Scientist: A tyrosine on one of the target's helices lies against the binder, with a second tyrosine a turn away. The target is a NadR/Ttd14 AAA domain-containing protein from sordariomyceta, and the binder is a 64-residue minibinder.

The target sequence is MDGPPPNIYIIGAQCTGKTTLVNHLRAHFANRNPVPDGGPPALISEVARTVLKAHHFTARDVRIPSRSLVLQRFILQAQAAAERDALESGGPRKRWFISDRSGADPIAYSMRYVGHEAARALAKTEEWVELKERMRQSVVVICEAGKGVAGWLKDDGVRLMPVDLEEWAGFHRTFCEFLDGEGVRYEVLTADISAHEERVDFVLKRWEECWRKRSRS

The starting binder is MLTIEELVEDLEEEEKEFAKGMIKNFGLDINDPEVRPFLFSIFLSIGLLNDPEVFKRMKKKLFG

A model of the two together, with the target as the first chain:
Amino acid sequence: MDGPPPNIYIIGAQCTGKTTLVNHLRAHFANRNPVPDGGPPALISEVARTVLKAHHFTARDVRIPSRSLVLQRFILQAQAAAERDALESGGPRKRWFISDRSGADPIAYSMRYVGHEAARALAKTEEWVELKERMRQSVVVICEAGKGVAGWLKDDGVRLMPVDLEEWAGFHRTFCEFLDGEGVRYEVLTADISAHEERVDFVLKRWEECWRKRSRS
Amino acid sequence: MLTIEELVEDLEEEEKEFAKGMIKNFGLDINDPEVRPFLFSIFLSIGLLNDPEVFKRMKKKLFG
């Protein structure tokens, strides 16, 4: 069989249940019979934290054209490397992956909180051009914040975590505007789809449809 | 003048040490108005602001 299934990106604002959804998707594929061609997916997560924690950066590393954007670009570089490594990890066949977050996430945060100029600068990088093209060939799911998701925002299960839904809605719109402008297709997992099983089924349906389409081309 | 300790005081201990280390390692001036928006976007990118109350307080510290 030629080609693994399409990759999956789970993206969106913090506290929208992304990590829980990713964990449930991984559990689904660990128990799936038959196993997808290309095997179970690799997981890509914690990329930004890992790169910024592990690296000893020199003055040379922080003198890239703008000190303000150097860290965001390091995150893009690390995401691109993690995606390449995941695809190469399967020996004679390319693997596939589920990514918690994407290269779009740091750019969308920059667009929202720094400005459109910063986002445009990041969008011109070689790293983003590579990441964008891979996302165009993948299933991209944006988790929307909303009233139905509010209960998932509890930290450690015992605290109420108030959510400024207007702030989250603003970020969601910014994320969609960025992806639309970059020609990256995506699916919105709306906040009213709150049951874990329904959220998993939403993603799997789109993944299976994408895979069938790729197999016919 | 905002100190690094004041900036990170609402984070969990492991996250405090990460944030302080990152700020020092990259030589970020947290009182430079051009740095603050980028720092906020980085904190979001690395998942330090997942608690909505931490998000709100950090936003106030960095943006006023």

What surrounds that tyrosine?

Colleague: Every structure and outcome here is a computed prediction rather than a measurement. The target's Tyr109 and Tyr113 meet the binder's third helix, which also reaches Leu71 and Gln72. The second helix covers the target's Leu52 and Phe57 and pairs with Arg49, while the fourth meets Glu167 and Trp168.

Scientist: What happens with Phe38Ala and Ile42Ala, in the third helix?

Colleague: The modelled interaction gets much stronger. Ala38 gives up the target's Leu69 and Val114 but keeps Ser68 and adds a backbone hydrogen bond to Gln72. Ala42 still touches Leu71, which the binder's Met22 and Leu28 now reach too. Removing bulk may let the helices settle closer, though neither replacement can be credited alone. This mutant becomes the best design so far, and both alanines carry forward.

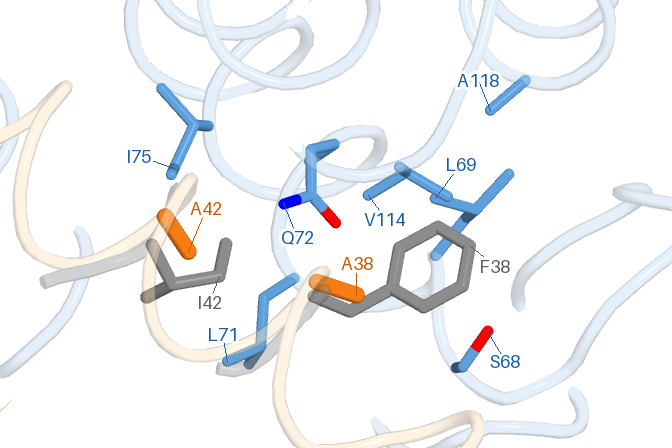
Phe38Ala and Ile42Ala near the target's Ser68, Leu71 and Gln72, with old side chains gray, new ones orange and target residues blue. Here and below, any dashes link polar atoms that lie close in one sampled model; some don't hold up in repeat predictions, and the text doesn't count them.

Scientist: And Phe26Gln in the second helix, with Pro37Arg in the third?

Colleague: That pair greatly weakens the modelled interaction. Phe26 lies against the target's Phe57, Thr58, Val70, Leu71 and Phe74, whereas glutamine retains only Val70 and Phe74. Arg37 adds Tyr113 to the proline's contact with Val114. A polar amide is probably a poor substitute for a ring in so hydrophobic a patch.

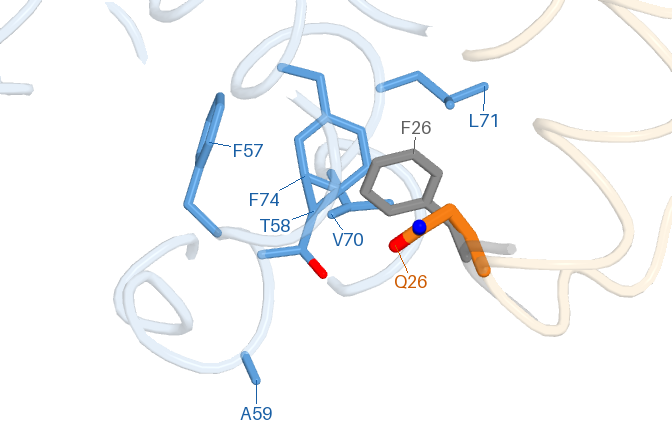
Phe26Gln among the target's Phe57, Val70, Leu71 and Phe74.

Scientist: How about Phe40Tyr with Gly47Tyr, in the loop after the third helix?

Colleague: The modelled interaction is far weaker. Either ring at position 40 rests on the target's Tyr113. Tyr47 touches Arg101 and hydrogen-bonds to Asp100, but the glycine's backbone bond to Arg49 disappears. A bulky residue may distort this loop despite its new contacts.

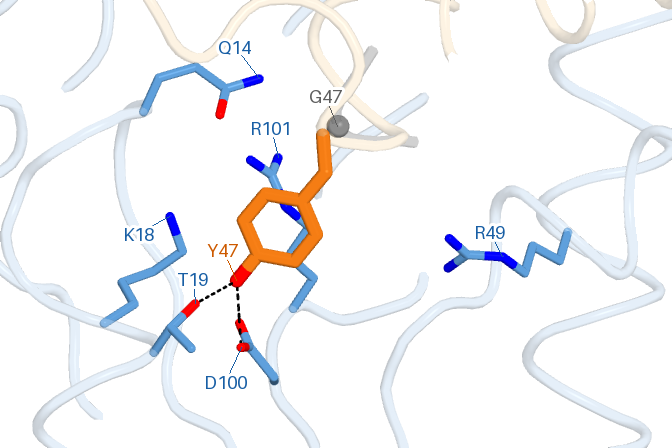
Gly47Tyr near the target's Arg49, Asp100 and Arg101.

Scientist: What do Ala38Tyr and, in the fourth helix, Phe55Arg do?

Colleague: They make the modelled interaction much weaker. Tyr38 regains the target's Leu69 and Val114, but the binder's Ser41 switches its hydrogen bond from the Tyr109 backbone to Gln72, as in the starting design. Arg55 forms a salt bridge with Glu167 while giving up Trp168 and Phe171. Restored bulk, lost aromatic packing or both could be responsible.

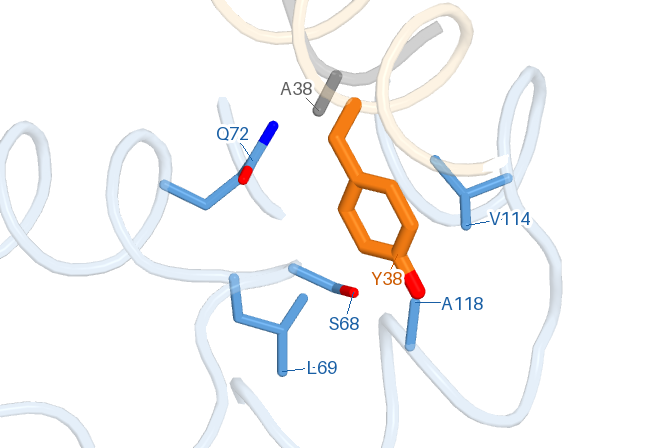
Ala38Tyr beside the target's Ser68, Leu69, Gln72 and Val114.

Scientist: Suppose the third helix carries Leu44Ala and Ile46Gly.

Colleague: Then the modelled interaction weakens. Ala44 keeps the target's Tyr109, losing Tyr113 and a backbone hydrogen bond to Arg101. Ile46 packs against Ile75 and bonds through its backbone to Arg49, whereas glycine only grazes Ala48 and Arg49. Glycine also tends to loosen helices, but this mutant cannot separate the two replacements.

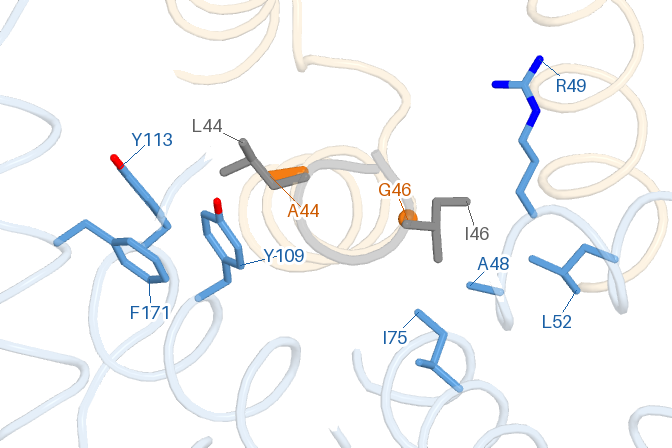
Leu44Ala and Ile46Gly with the target's Arg49, Ile75, Tyr109 and Tyr113.

Scientist: What about Ser41Ile and Ala42Ser, midway along that helix?

Colleague: The modelled interaction loses a great deal of strength. Ile41 touches the target's Gln72, Tyr109, Ser110 and Tyr113, but has no hydroxyl to bond to the Tyr109 backbone. Ser42 stays on Leu71 and adds a hydrogen bond to Gln72. The binder's Ser45 loses Asp105, hinting that larger side chains nudge the helix out of position.

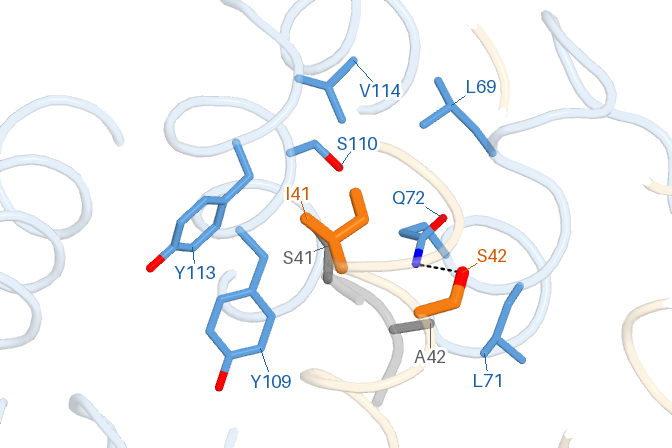
Ser41Ile and Ala42Ser near the target's Leu71, Gln72 and Tyr109.

Scientist: And Glu14Ser in the second helix, with Phe40His?

Colleague: This mutant has a weaker modelled interaction. Glu14 forms a salt bridge with the target's Lys53, while the short, neutral serine finds no lasting partner. His40 still meets Tyr113, though with a smaller, more polar ring. Either difference could matter.

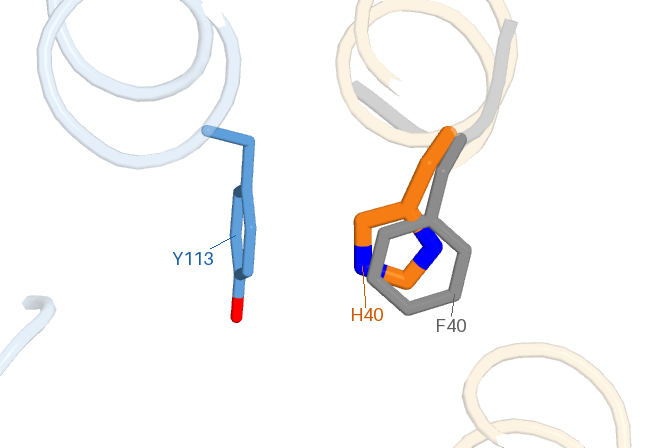
Phe40His beside the target's Tyr113.

Scientist: How does Ser45Asn fare alongside Ile46Gly?

Colleague: The modelled interaction comes out weaker. Asn45 keeps the target's Pro106 and Tyr109, trades Asp105 for Ala48 and Ile75, and gains a backbone bond to Arg101. Gly46 retains the bond to Arg49 but leaves Ile75. Both mutants with this glycine fall behind, suggesting that the isoleucine's packing is useful.

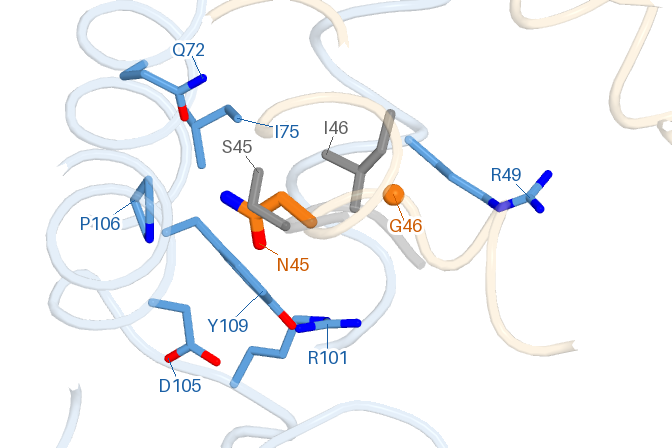
Ser45Asn and Ile46Gly near the target's Arg49, Ile75, Arg101 and Tyr109.

Scientist: What comes of Ser41Asn with Ala42Asp?

Colleague: A much weaker modelled interaction, with no reliable placement of the binder, so the new contacts are unknown. In the best design so far, Ser41 fits against the target's Tyr109 and Ala42 against Leu71. Asparagine may be too large there, and burying an aspartate beside leucine would probably be costly.

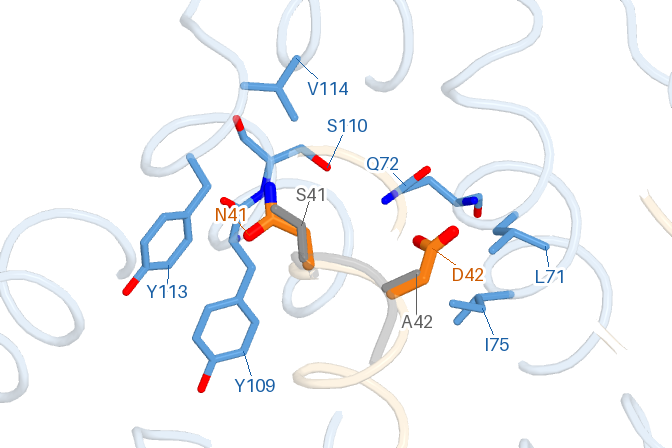
Ser41Asn and Ala42Asp laid onto the earlier design's pose, near the target's Leu71, Gln72 and Tyr109.

Scientist: And Leu44Ser together with Ser45Asn?

Colleague: The modelled interaction weakens sharply, and the binder's position is uncertain. The original residues both touch the target's Tyr109, with Leu44 also reaching Tyr113 and Ser45 reaching Asp105 and Pro106. Serine and asparagine favor helices less than leucine does, so this stretch may lose its shape.

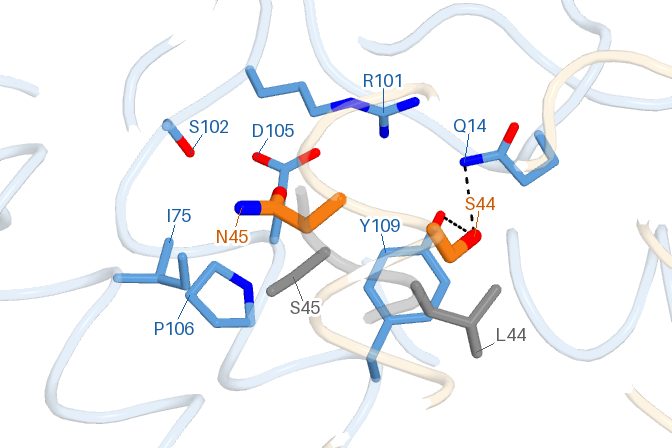
Leu44Ser and Ser45Asn near the target's Asp105, Pro106 and Tyr109.

Scientist: What if Phe26Ile is paired with Ile46Lys?

Colleague: The modelled interaction becomes far weaker, without a trustworthy bound arrangement. Isoleucine is hydrophobic, but may not span the target's Phe57, Leu71 and Phe74 as the ring does. Lysine would bring positive charge to a position beside Ile75 and the already positive Arg49.

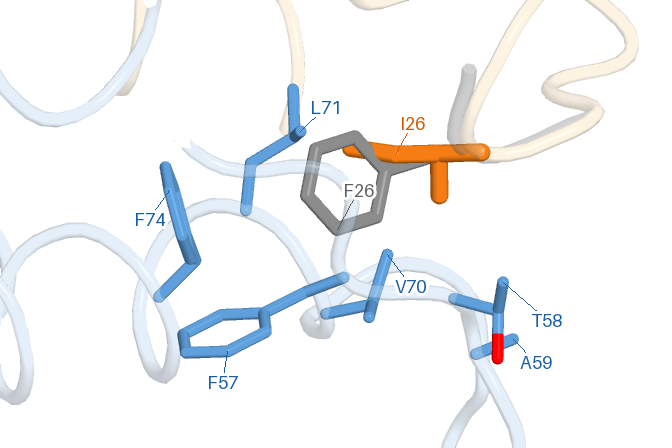
Phe26Ile laid onto the earlier design's pose, among the target's Phe57, Leu71 and Phe74.

Scientist: Take Gly27Asp and Leu28Lys, in the loop after the second helix.

Colleague: With those, the modelled interaction gets weaker. Neither residue at position 27 holds a steady contact with the target. Leu28 rests on the target's Leu71, whereas lysine leaves it and sits near Arg67. Exchanging hydrophobic packing for charge repulsion is a plausible cause.

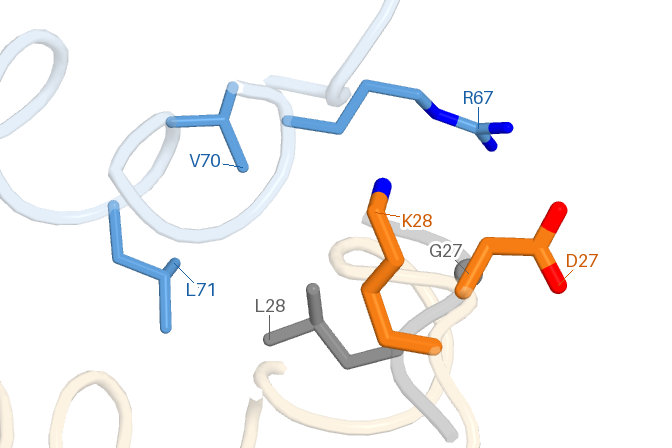
Gly27Asp and Leu28Lys near the target's Arg67, Val70 and Leu71.

Scientist: What about Val35Glu and Phe40Ile, both in the third helix?

Colleague: They weaken the modelled interaction. Val35 only brushes the target's Ser68, and glutamate makes no consistent contact. Ile40 scarcely reaches Tyr113, perhaps because a branched side chain cannot match the reach of a flat ring.

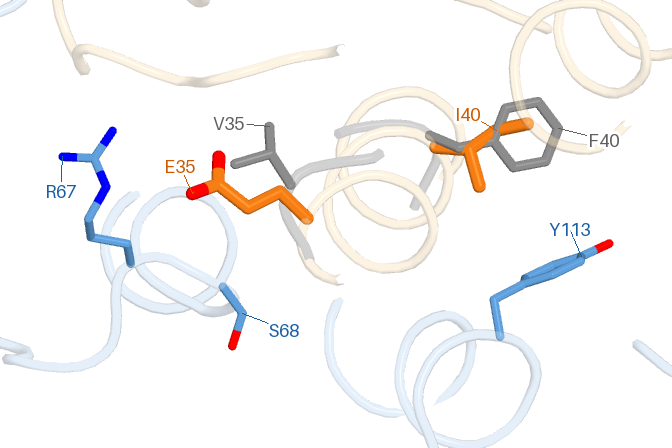
Val35Glu and Phe40Ile with the target's Arg67, Ser68 and Tyr113.

Scientist: And Glu15Asp in the second helix, with Leu44Ala?

Colleague: Here the modelled interaction gets stronger. The shorter Asp15 preserves the salt bridge with the target's Arg49. Ala44 again keeps Tyr109 while losing Tyr113 and the bond to Arg101. Elsewhere, the binder's Phe18 gains Ala48, Met22 gains Phe74, and Phe55 trades Phe171 for Gln14. That suggests a modest reseating, though the contacts don't show which replacement helps. It also points toward Ile46Gly as the liability in the earlier Leu44Ala mutant. This is now the best design so far, with both replacements retained.

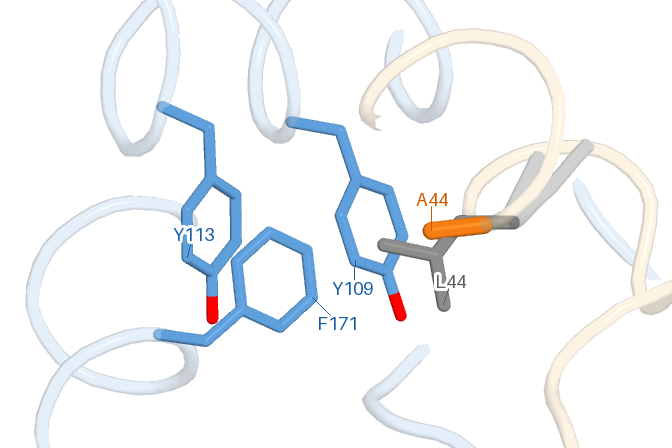
Leu44Ala beside the target's Tyr109, Tyr113 and Phe171.

Scientist: What do Ser41Leu and Phe55Thr do to that design?

Colleague: They leave the modelled interaction much weaker, and no dependable pose emerges. Leucine cannot make the serine's hydrogen bond to the target's Tyr109 backbone and may crowd it. Threonine offers far less surface than the ring that meets Gln14, Glu167 and Trp168.

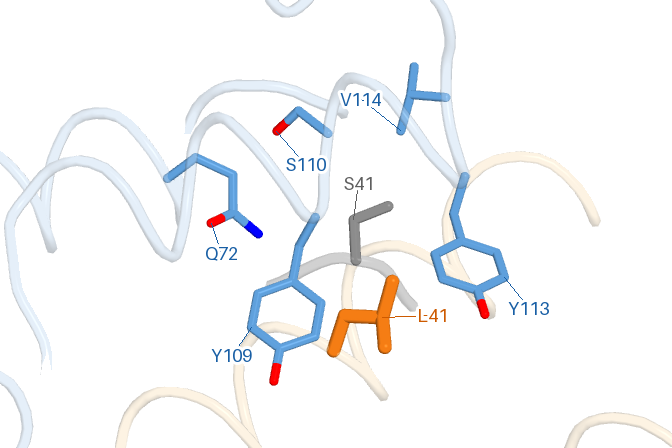
Ser41Leu near the target's Gln72, Tyr109 and Tyr113.

Scientist: And Ser45Pro, with Leu49Arg in the following loop?

Colleague: The modelled interaction is greatly weakened, with the binder's placement unresolved. Proline could disrupt the helix where Ser45 meets the target's Asp105, Pro106 and Tyr109. The binder's Leu49 bonds to Gln14 through its backbone, which arginine could also do, so that contact alone explains little.

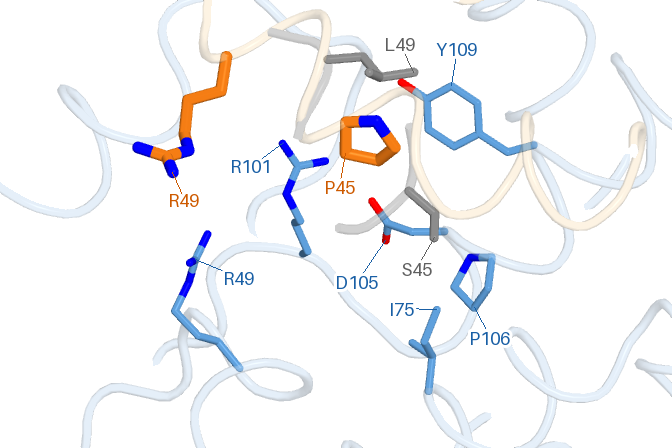
Ser45Pro and Leu49Arg laid onto the earlier design's pose, near the target's Arg49, Asp105, Pro106 and Tyr109.

Scientist: Which design is best overall?

Colleague: The one carrying Glu15Asp, Phe38Ala, Ile42Ala and Leu44Ala. Its modelled interaction is much stronger than the starting design's, and its interface is predicted with confidence.

Its sequence is MLTIEELVEDLEEEDKEFAKGMIKNFGLDINDPEVRPALFSAFASIGLLNDPEVFKRMKKKLFG

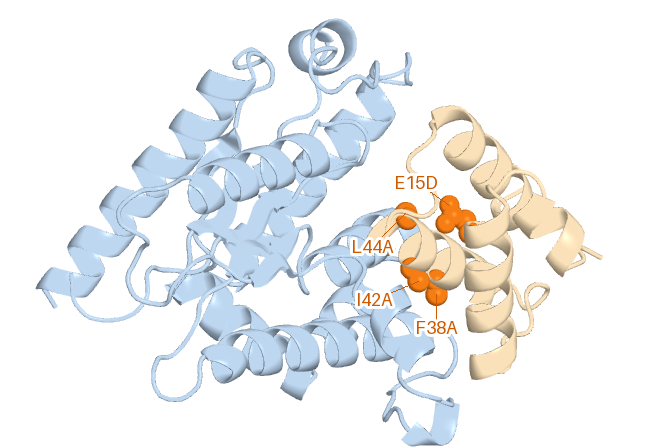
The whole final complex, with the target pale blue, the binder pale orange and side chains that differ from the start as orange spheres.

Scientist: So what does this target want from a binder?

Colleague: The predictions favor a third helix with small side chains facing the target: alanines at 38 and 42 by Ser68 and Leu71, and Ser41, Ala44 and Ser45 against Tyr109. Around these they favor larger hydrophobic residues, with the binder's Phe18, Met22, Phe26 and Leu28 covering the patch of Leu52, Phe57, Leu71 and Phe74, Phe40 on Tyr113, Ile46 on Ile75, and Phe55 on Trp168. The binder's Asp15 and Lys59 supply opposite charges for Arg49 and Glu167.

Because replacements come in pairs, each individual preference is an inference. Still, the predictions argue against bulk at binder positions 38, 41 and 47, glycine or proline at the end of the third helix, positive charge near the target's Arg49 or Arg67, and giving up the phenylalanines at 26, 40 and 55. They favor a close fit over simply touching more of the target.